# Edits to a minibinder against a Gemmatimonadales HPF/RaiA family protein

The target was the HPF/RaiA family ribosome-associated protein from a Gemmatimonadales bacterium.

Target sequence: MQIQINTDSHIDANPDLRTSVEAAVAGTLGRFGERVTRIEVHLSDVNAQKGGRDIRCVMEARVAGLQPIMVDELARDVEVAVREAAGKMERALETRLGKLGRR

Starting binder sequence: MYIAKVFNKDGIFVQEFPVPAEDFKEGEVKRITDPDGNILYVRVISVGENTRRIFLRLISESEAQ

Predicted structure:
Amino acid sequence: MQIQINTDSHIDANPDLRTSVEAAVAGTLGRFGERVTRIEVHLSDVNAQKGGRDIRCVMEARVAGLQPIMVDELARDVEVAVREAAGKMERALETRLGKLGRR
Amino acid sequence: MYIAKVFNKDGIFVQEFPVPAEDFKEGEVKRITDPDGNILYVRVISVGENTRRIFLRLISESEAQ
């Protein structure tokens, strides 16, 4: 399973952040690695100019033989946004792959 | 030119197509036309300047103003 991380100019994508995001994604979604070939993570700070911080995480999963799935989550920081988006993706994948497994 | 990626309300990919240099802003509700001439009502989820991809989620006509 490949994990790709994209950030906007308002988020410092230093190596510690990249490692943290990769670990959170792999920890939640790694069990789908036979079917999920790629996870793309897109992080943006949607309220940087207001002095508050709202981080949007858009997560796209490429699933072998199926159409991609996208989820998004808004949170006060990157770690929460990623964790919540990964949880949404886990539930979406369980539903999608569970239905296909049963026929 | 950007690529609009359209997902339905359940997050499942529907279609993608190039869009002209039109101003898309995150959070915006828009009425757009796909390459086949179909009208789509969407919310702009994110605009990726570096990736030149726009993530759109379908909404109902009544949700669009």

All structures and effects on binding were computed, not measured.

## p.Phe13Tyr, p.Ser46Gln and p.Phe55Leu

The predicted interaction between the target and the p.Phe13Tyr, p.Ser46Gln and p.Phe55Leu variant suffered greatly, so the starting binder remained the current lead. On binder strand 5, Phe55 had lain against target His42, Val58, Glu60 and Met70, whereas the smaller leucine reached only Val58. Binder Tyr13 held on to target Pro68 but lost Gln67, and binder Gln46 gained a hydrogen bond to target Ser44. Losing the broad aromatic face at position 55 may have outweighed that gain.

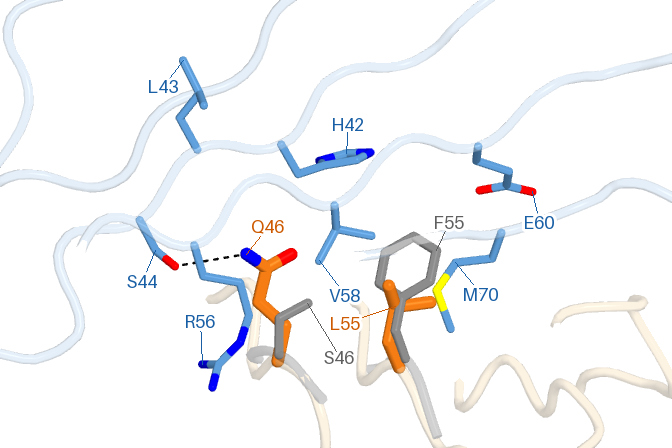
Edits p.Phe55Leu and p.Ser46Gln near target His42, Ser44, Val58 and Met70, with old side chains gray, new ones orange and target residues blue. The close-ups each come from a single predicted structure, whose polar contacts are dashed; the discussion ignores those that don't recur across predictions.

## p.Phe7Val, p.Glu26Trp and p.Ile45Lys

The computed binding outlook for p.Phe7Val, p.Glu26Trp and p.Ile45Lys was strongly negative. In the current lead, Phe7 rested on target Glu60 and Met70, Glu26 paired with target Arg56, and Ile45 met target Arg56 and Asp72. The variant could not be placed reliably, so its contacts were unknown. A shortened side chain at position 7 and a positive charge near target Arg56 were both plausible liabilities.

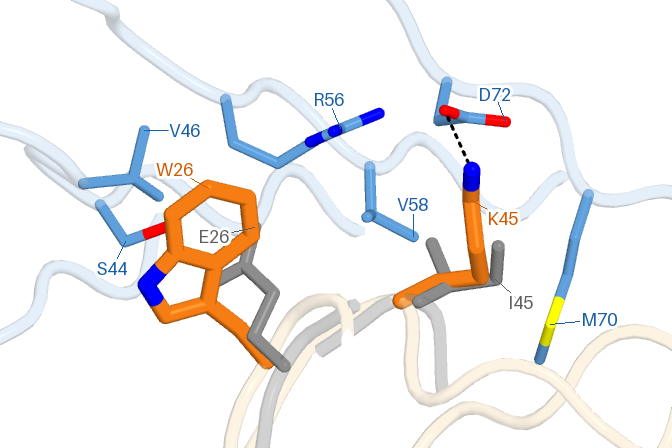
Edits p.Ile45Lys and p.Glu26Trp beside target Val46, Arg56 and Asp72.

## p.Glu26Arg and p.Ile45Thr

For p.Glu26Arg with p.Ile45Thr, the verdict on predicted binding was highly unfavorable. Reversing the charge at binder loop position 26 replaced the salt bridge to target Arg56 with a contact to Val46. On binder strand 4, Thr45 still touched target Asp72, but its backbone no longer hydrogen-bonded to Arg56. Releasing this target arginine probably contributed to the decline.

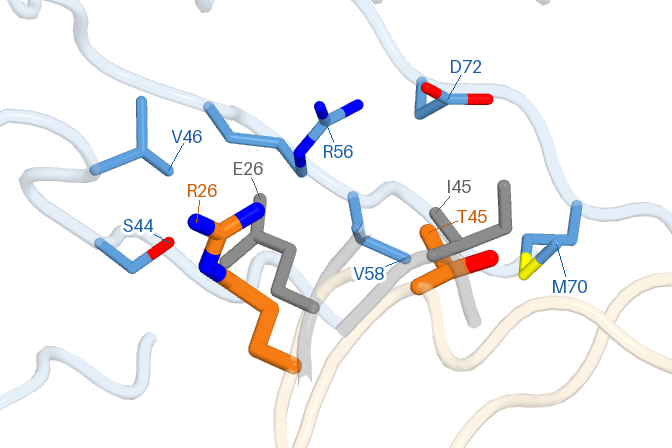
Edits p.Ile45Thr and p.Glu26Arg with target Val46, Arg56 and Asp72.

## p.Phe13Arg and p.Thr51Val

With p.Phe13Arg and p.Thr51Val, the binder was predicted to grip the target less well. Binder Arg13 preserved the main-chain hydrogen bond to target Pro68 and formed a salt bridge with Glu60, but it lost Gln67 and sat near the target's positive Arg62. Binder Val51 settled against target Asn6, while binder Phe55 lost touch with target Glu60. Repulsion and lost packing may have cost more than the new ion pair supplied.

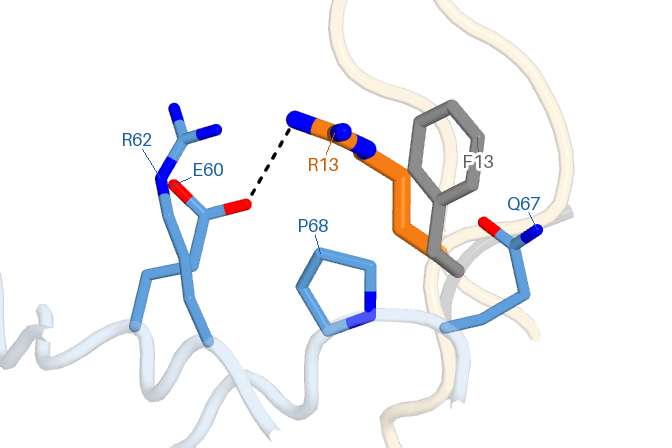
Edit p.Phe13Arg among target Glu60, Arg62, Gln67 and Pro68.

## p.Asn50Asp and p.Arg57Tyr

With p.Asn50Asp and p.Arg57Tyr in place, modelled binding was weaker than for the current lead. Binder Arg57, on strand 5, had lain along target Met70 and formed a salt bridge with Asp72. Tyrosine kept the Met70 contact but offered the carboxylate only a neutral hydrogen-bond donor, a possible source of the loss. Binder Asp50 merely grazed target Thr7, Asp8 and Ser9.

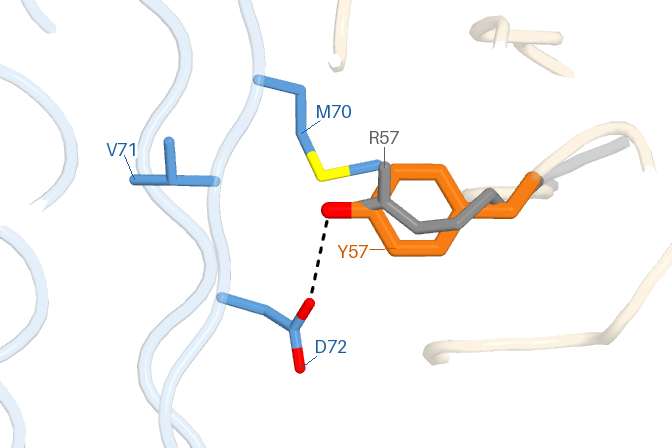
Edit p.Arg57Tyr next to target Met70, Val71 and Asp72.

## p.Glu26Ile and p.Phe55Val

The modelled interaction with the target suffered severely in the p.Glu26Ile and p.Phe55Val design. Binder Ile26 touched target Val46 but had no charge with which to pair with Arg56. The short Val55 retained only target Met70 from the patch that phenylalanine had covered, and binder Arg53 lost its salt bridge to target Glu40. Both packing and charge pairing appeared to have eroded.

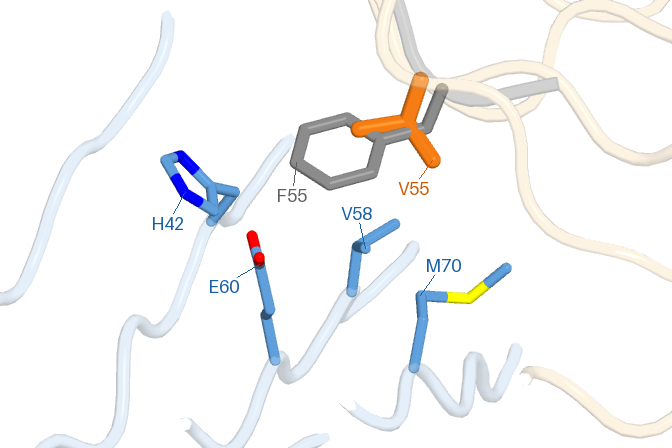
Edit p.Phe55Val facing target His42, Val58, Glu60 and Met70.

## p.Phe7Arg, p.Phe13Leu and p.Phe55Leu

For p.Phe7Arg, p.Phe13Leu and p.Phe55Leu, the predicted binding outlook was very poor. Together, the binder's original rings had covered the target from His42 and Val58 across Glu60 and Met70 to Gln67 and Pro68. No dependable binding arrangement emerged without them. This suggested that the aromatic group mattered, without showing which member mattered most.

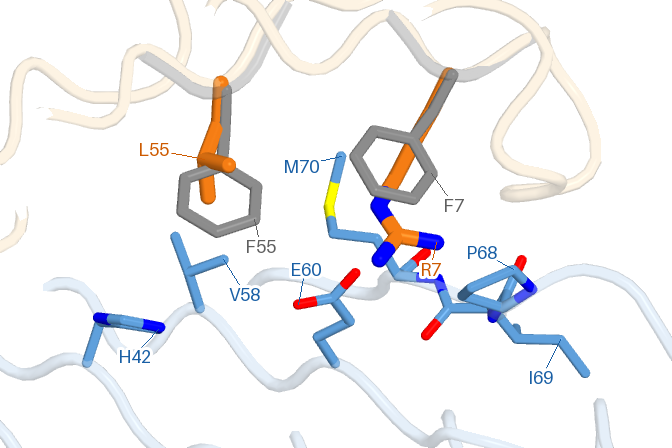
Edits p.Phe7Arg and p.Phe55Leu, with the variant overlaid on the earlier design's pose, near target His42, Glu60 and Met70.

## p.Gly11Asn and p.Phe55Tyr

For p.Gly11Asn with p.Phe55Tyr, the computed binding verdict was favorable, and this design became the current lead. Binder Tyr55 kept the ring's contacts with target His42, Val58, Glu60 and Met70 and added hydrogen bonds to His42 and Glu60. A hydroxyl-bearing ring seemed well matched to this partly polar patch.

In the binder loop, Asn11 preserved glycine's main-chain hydrogen bond with target Met70 and also reached Val71. Binder Phe7 gained contact with target Ile69, and binder Arg57 hydrogen-bonded to the target backbone at Met70. Both edits were carried forward, and neither could be credited alone.

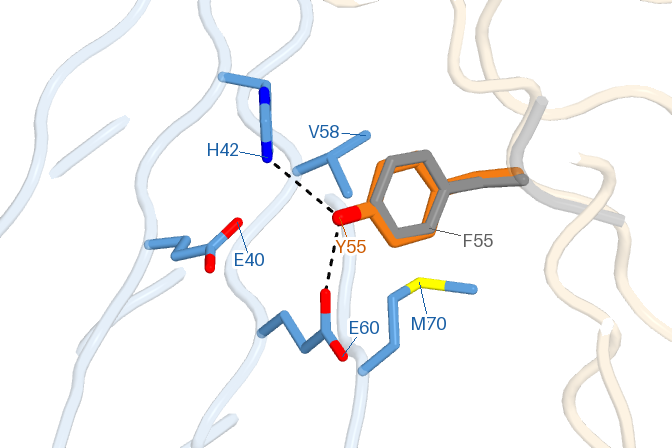
Edit p.Phe55Tyr with target His42, Val58, Glu60 and Met70.

## p.Val29Ala and p.Arg53Ile

With p.Val29Ala and p.Arg53Ile, the binder was expected to grip the target about as well as before, and the current lead was retained. Binder position 29, on strand 3, had no persistent target contact with either side chain. Binder Ile53 gave up arginine's salt bridge and only brushed target Glu40, suggesting that this ion pair was dispensable.

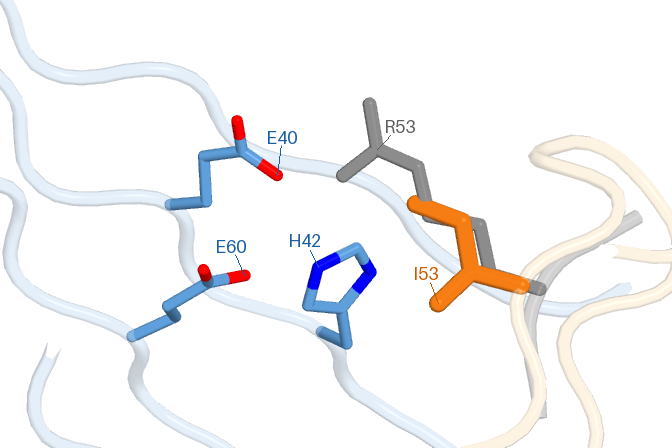
Edit p.Arg53Ile near target Glu40, His42 and Glu60.

## p.Asn11Lys, p.Ile45Thr and p.Arg57Ile

With p.Asn11Lys, p.Ile45Thr and p.Arg57Ile in place, predicted binding was far weaker than for the current lead. Binder Lys11 kept its main-chain bond to target Met70 but lost Val71, and binder Thr45 again lacked the backbone hydrogen bond to target Arg56. Binder Ile57 still leaned on target Met70, but its hydrocarbon side chain could neither bond to that residue's backbone nor pair with Asp72. These losses probably compounded one another.

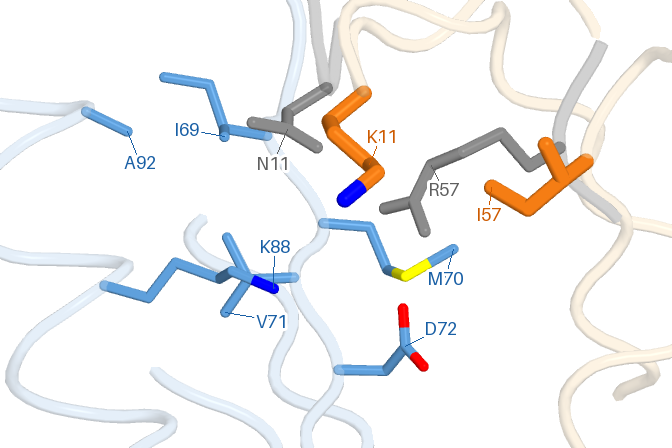
Edits p.Asn11Lys and p.Arg57Ile along target Met70, Val71 and Asp72.

## p.Phe7Met and p.Asn11Ser

The computed interaction between the target and the p.Phe7Met and p.Asn11Ser variant deteriorated sharply. On binder strand 1, Phe7 had spanned target Glu60, Pro68, Ile69 and Met70, whereas methionine met only Met70. Binder Ser11 lost the main-chain bond to target Met70 and scarcely reached Val71. Binder Phe13, Tyr55 and Arg57 also shed contacts, consistent with a wider loosening of the interface.

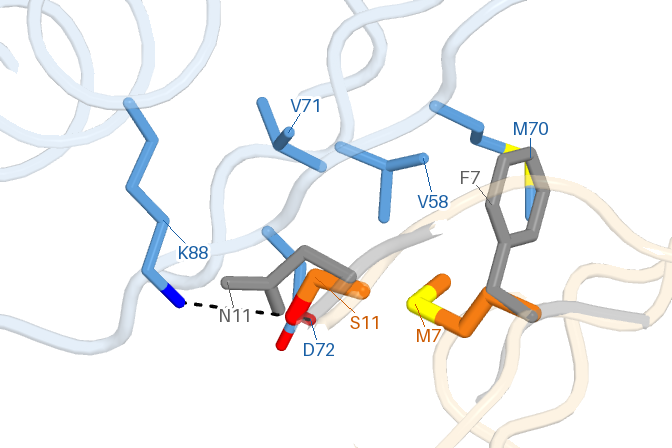
Edits p.Asn11Ser and p.Phe7Met, with the old binder overlaid on the new pose, near target Met70, Val71 and Asp72.

## p.Phe13Lys, p.Arg53Met and p.Leu56Arg

The modelled binding outlook for p.Phe13Lys, p.Arg53Met and p.Leu56Arg was strongly negative. Binder Lys13 kept the main-chain bond to target Pro68 and gained a salt bridge to Glu60, while binder Met53 and Arg56 made no lasting target contact. Binder Phe7 exchanged target Glu60, Pro68 and Ile69 for Val71, and binder Lys5 picked up target Glu40 and Met70. These mixed changes did not clearly explain so large a drop, although disturbance of Phe7 was a candidate.

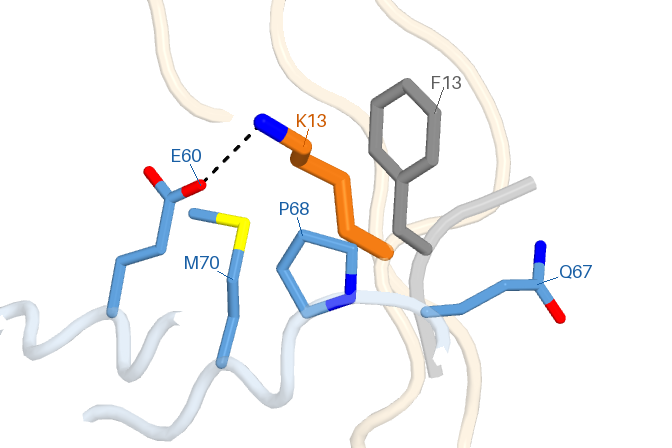
Edit p.Phe13Lys among target Glu60, Gln67, Pro68 and Met70.

## p.Lys5Met, p.Ser46Leu and p.Tyr55His

For p.Lys5Met, p.Ser46Leu and p.Tyr55His, the verdict on expected binding was very unfavorable. Methionine at binder position 5 removed a salt bridge to target Glu60. The smaller ring of binder His55 still hydrogen-bonded to target Glu60 and touched Met70, but it lost His42 and Val58. Binder Leu46 now lay against those two target residues, which apparently did not compensate.

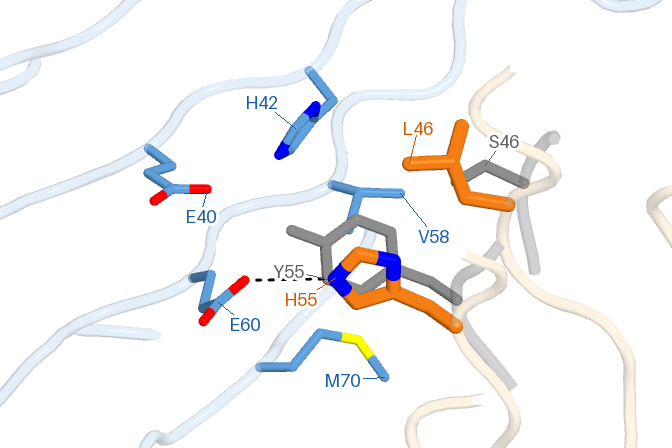
Edits p.Tyr55His and p.Ser46Leu beside target His42, Val58, Glu60 and Met70.

## p.Ile45Asp and p.Asn50Leu

With p.Ile45Asp and p.Asn50Leu, the binder was predicted to hold the target much more weakly. In the current lead, Ile45 rested against target Asp72, and Asn50 hydrogen-bonded to the backbone of target Thr7. The variant's placement was too uncertain to assign contacts. Aspartate might have been repelled by target Asp72, and a leucine side chain could not have reproduced asparagine's hydrogen bond.

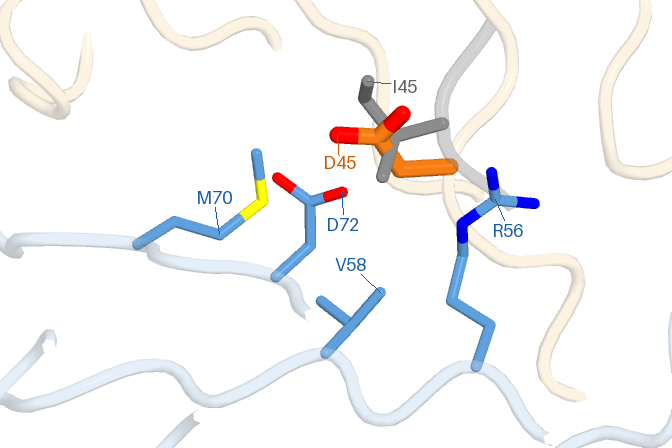
Edit p.Ile45Asp near target Arg56, Val58, Met70 and Asp72.

## p.Arg53Phe and p.Arg57Glu

With p.Arg53Phe and p.Arg57Glu in place, computed binding was weaker than for the current lead. Binder Phe53 only skimmed target Glu40 and His42. Binder Glu57 lost arginine's hold on target Met70 and Asp72, as might be expected of a carboxylate facing another. Since the salt bridge from position 53 had earlier seemed dispensable, the charge reversal at position 57 was the likelier cause.

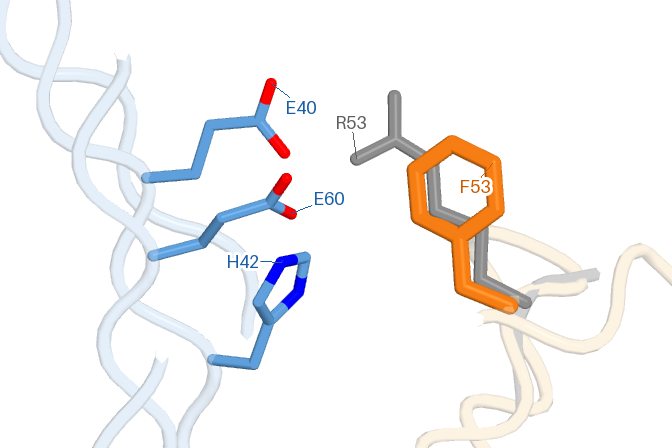
Edit p.Arg53Phe next to target Glu40, His42 and Glu60.

## p.Phe7Met and p.Asn11Asp

The predicted interaction with the target suffered heavily in the p.Phe7Met and p.Asn11Asp design. Unlike serine, binder Asp11 preserved both the main-chain bond to target Met70 and the contact with Val71. Binder Met7 again reached only target Met70, however, and binder Tyr55 lost its hydrogen bond and packing with target Glu60. The repeated pattern pointed to the missing Phe7 ring, although aspartate's added charge could also have contributed.

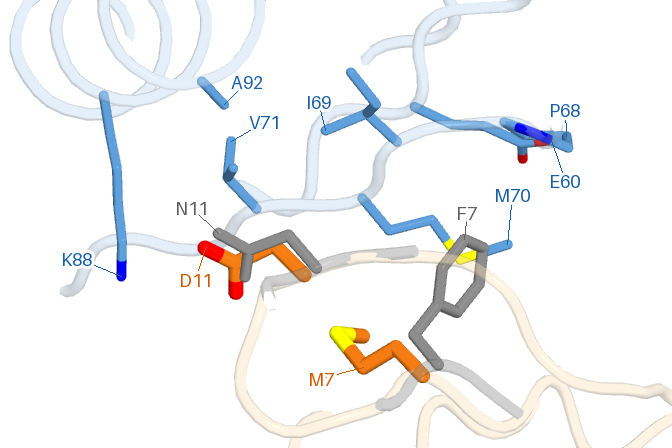
Edits p.Asn11Asp and p.Phe7Met with target Glu60, Pro68, Ile69, Met70 and Val71.

## p.Glu22Arg, p.Glu49His and p.Arg53Ile

The predicted binding outlook for p.Glu22Arg, p.Glu49His and p.Arg53Ile was positive, and this design became the current lead. Binder loop positions 22 and 49 made no sustained target contact before or after. Binder Ile53 surrendered the salt bridge to target Glu40 and only grazed His42, so the contacts did not explain the gain. Because p.Arg53Ile had been about neutral alongside p.Val29Ala, replacing the two glutamates may have helped indirectly, perhaps through overall charge.

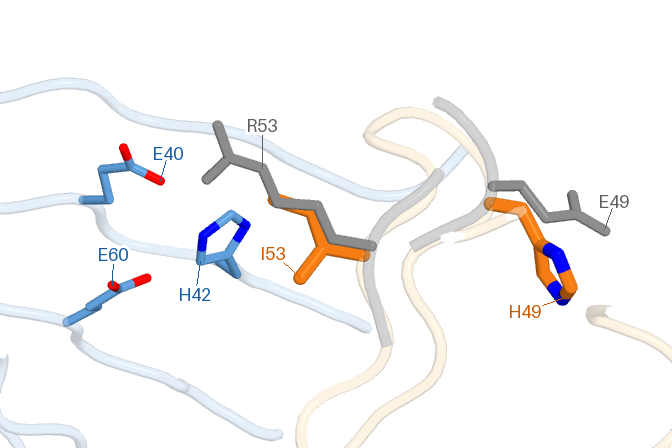
Edits p.Arg53Ile and p.Glu49His, shown with target Glu40, His42 and Glu60.

## p.Glu26Trp, p.Ser46Ile and p.Tyr55Leu

For p.Glu26Trp, p.Ser46Ile and p.Tyr55Leu, the modelled binding verdict was highly unfavorable. In the current lead, Glu26 lay against target Val46, Ser46 lightly met target Arg56 and Val58, and Tyr55 hydrogen-bonded to target His42 and Glu60. No trustworthy complex was obtained for the variant. Leucine lacked both the ring and the hydroxyl of tyrosine, and extra bulk at positions 26 and 46 may have added to the difficulty.

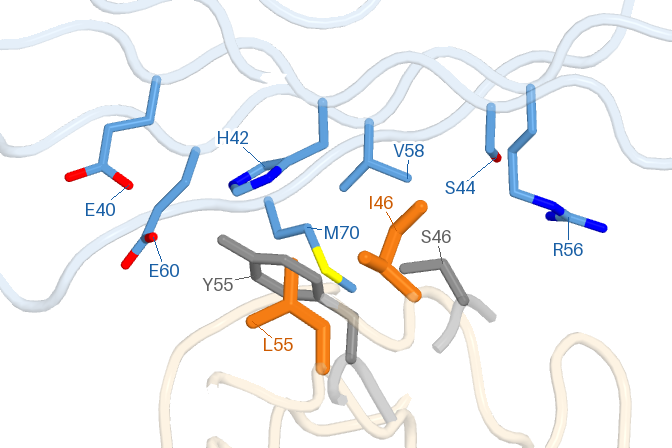
Edits p.Tyr55Leu and p.Ser46Ile near target His42, Arg56, Val58 and Glu60.

## Combined edits and interface preferences

The design with the best predicted binding carried p.Gly11Asn, p.Glu22Arg, p.Glu49His, p.Arg53Ile and p.Phe55Tyr, and its interface was modelled with confidence.

Final binder sequence: MYIAKVFNKDNIFVQEFPVPARDFKEGEVKRITDPDGNILYVRVISVGHNTRIIYLRLISESEAQ

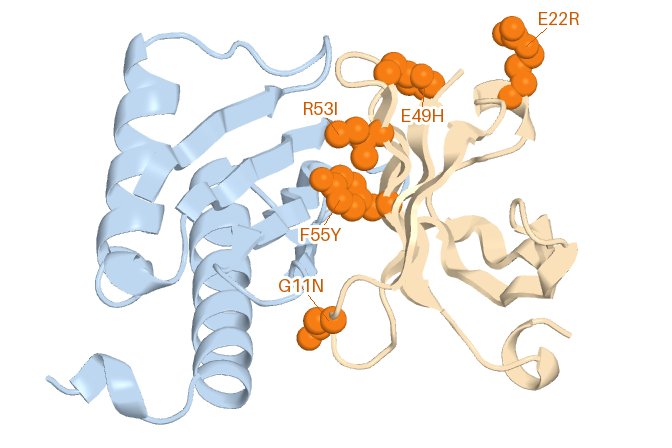
The whole final complex, with the target pale blue, the binder pale orange and side chains that differ from the start as orange spheres.

The predictions favored aromatic binder residues over the target's strands and adjoining loop: Tyr55 across His42, Val58, Glu60 and Met70, Phe7 against Glu60 and Pro68 through Met70, and Phe13 against Gln67 and Pro68. Main-chain hydrogen bonds tied binder Asn11 to target Met70 and binder Phe13 to target Pro68. Around this core, the preferred designs kept positive Lys5 and Arg57 opposite target Glu60 and Asp72, respectively, and nonpolar Ile45 with its backbone bonded to target Arg56. Binder position 53 did not appear to need a charge.

The predictions disfavored designs with smaller or nonaromatic residues at binder positions 7 and 55, a positive charge at 13, polar or charged residues at 45, or replacements for Lys5, Glu26 or Arg57. Because every design combined edits, these preferences were inferences, best supported where the same loss recurred, as it did on removing the ring at position 7 or 55.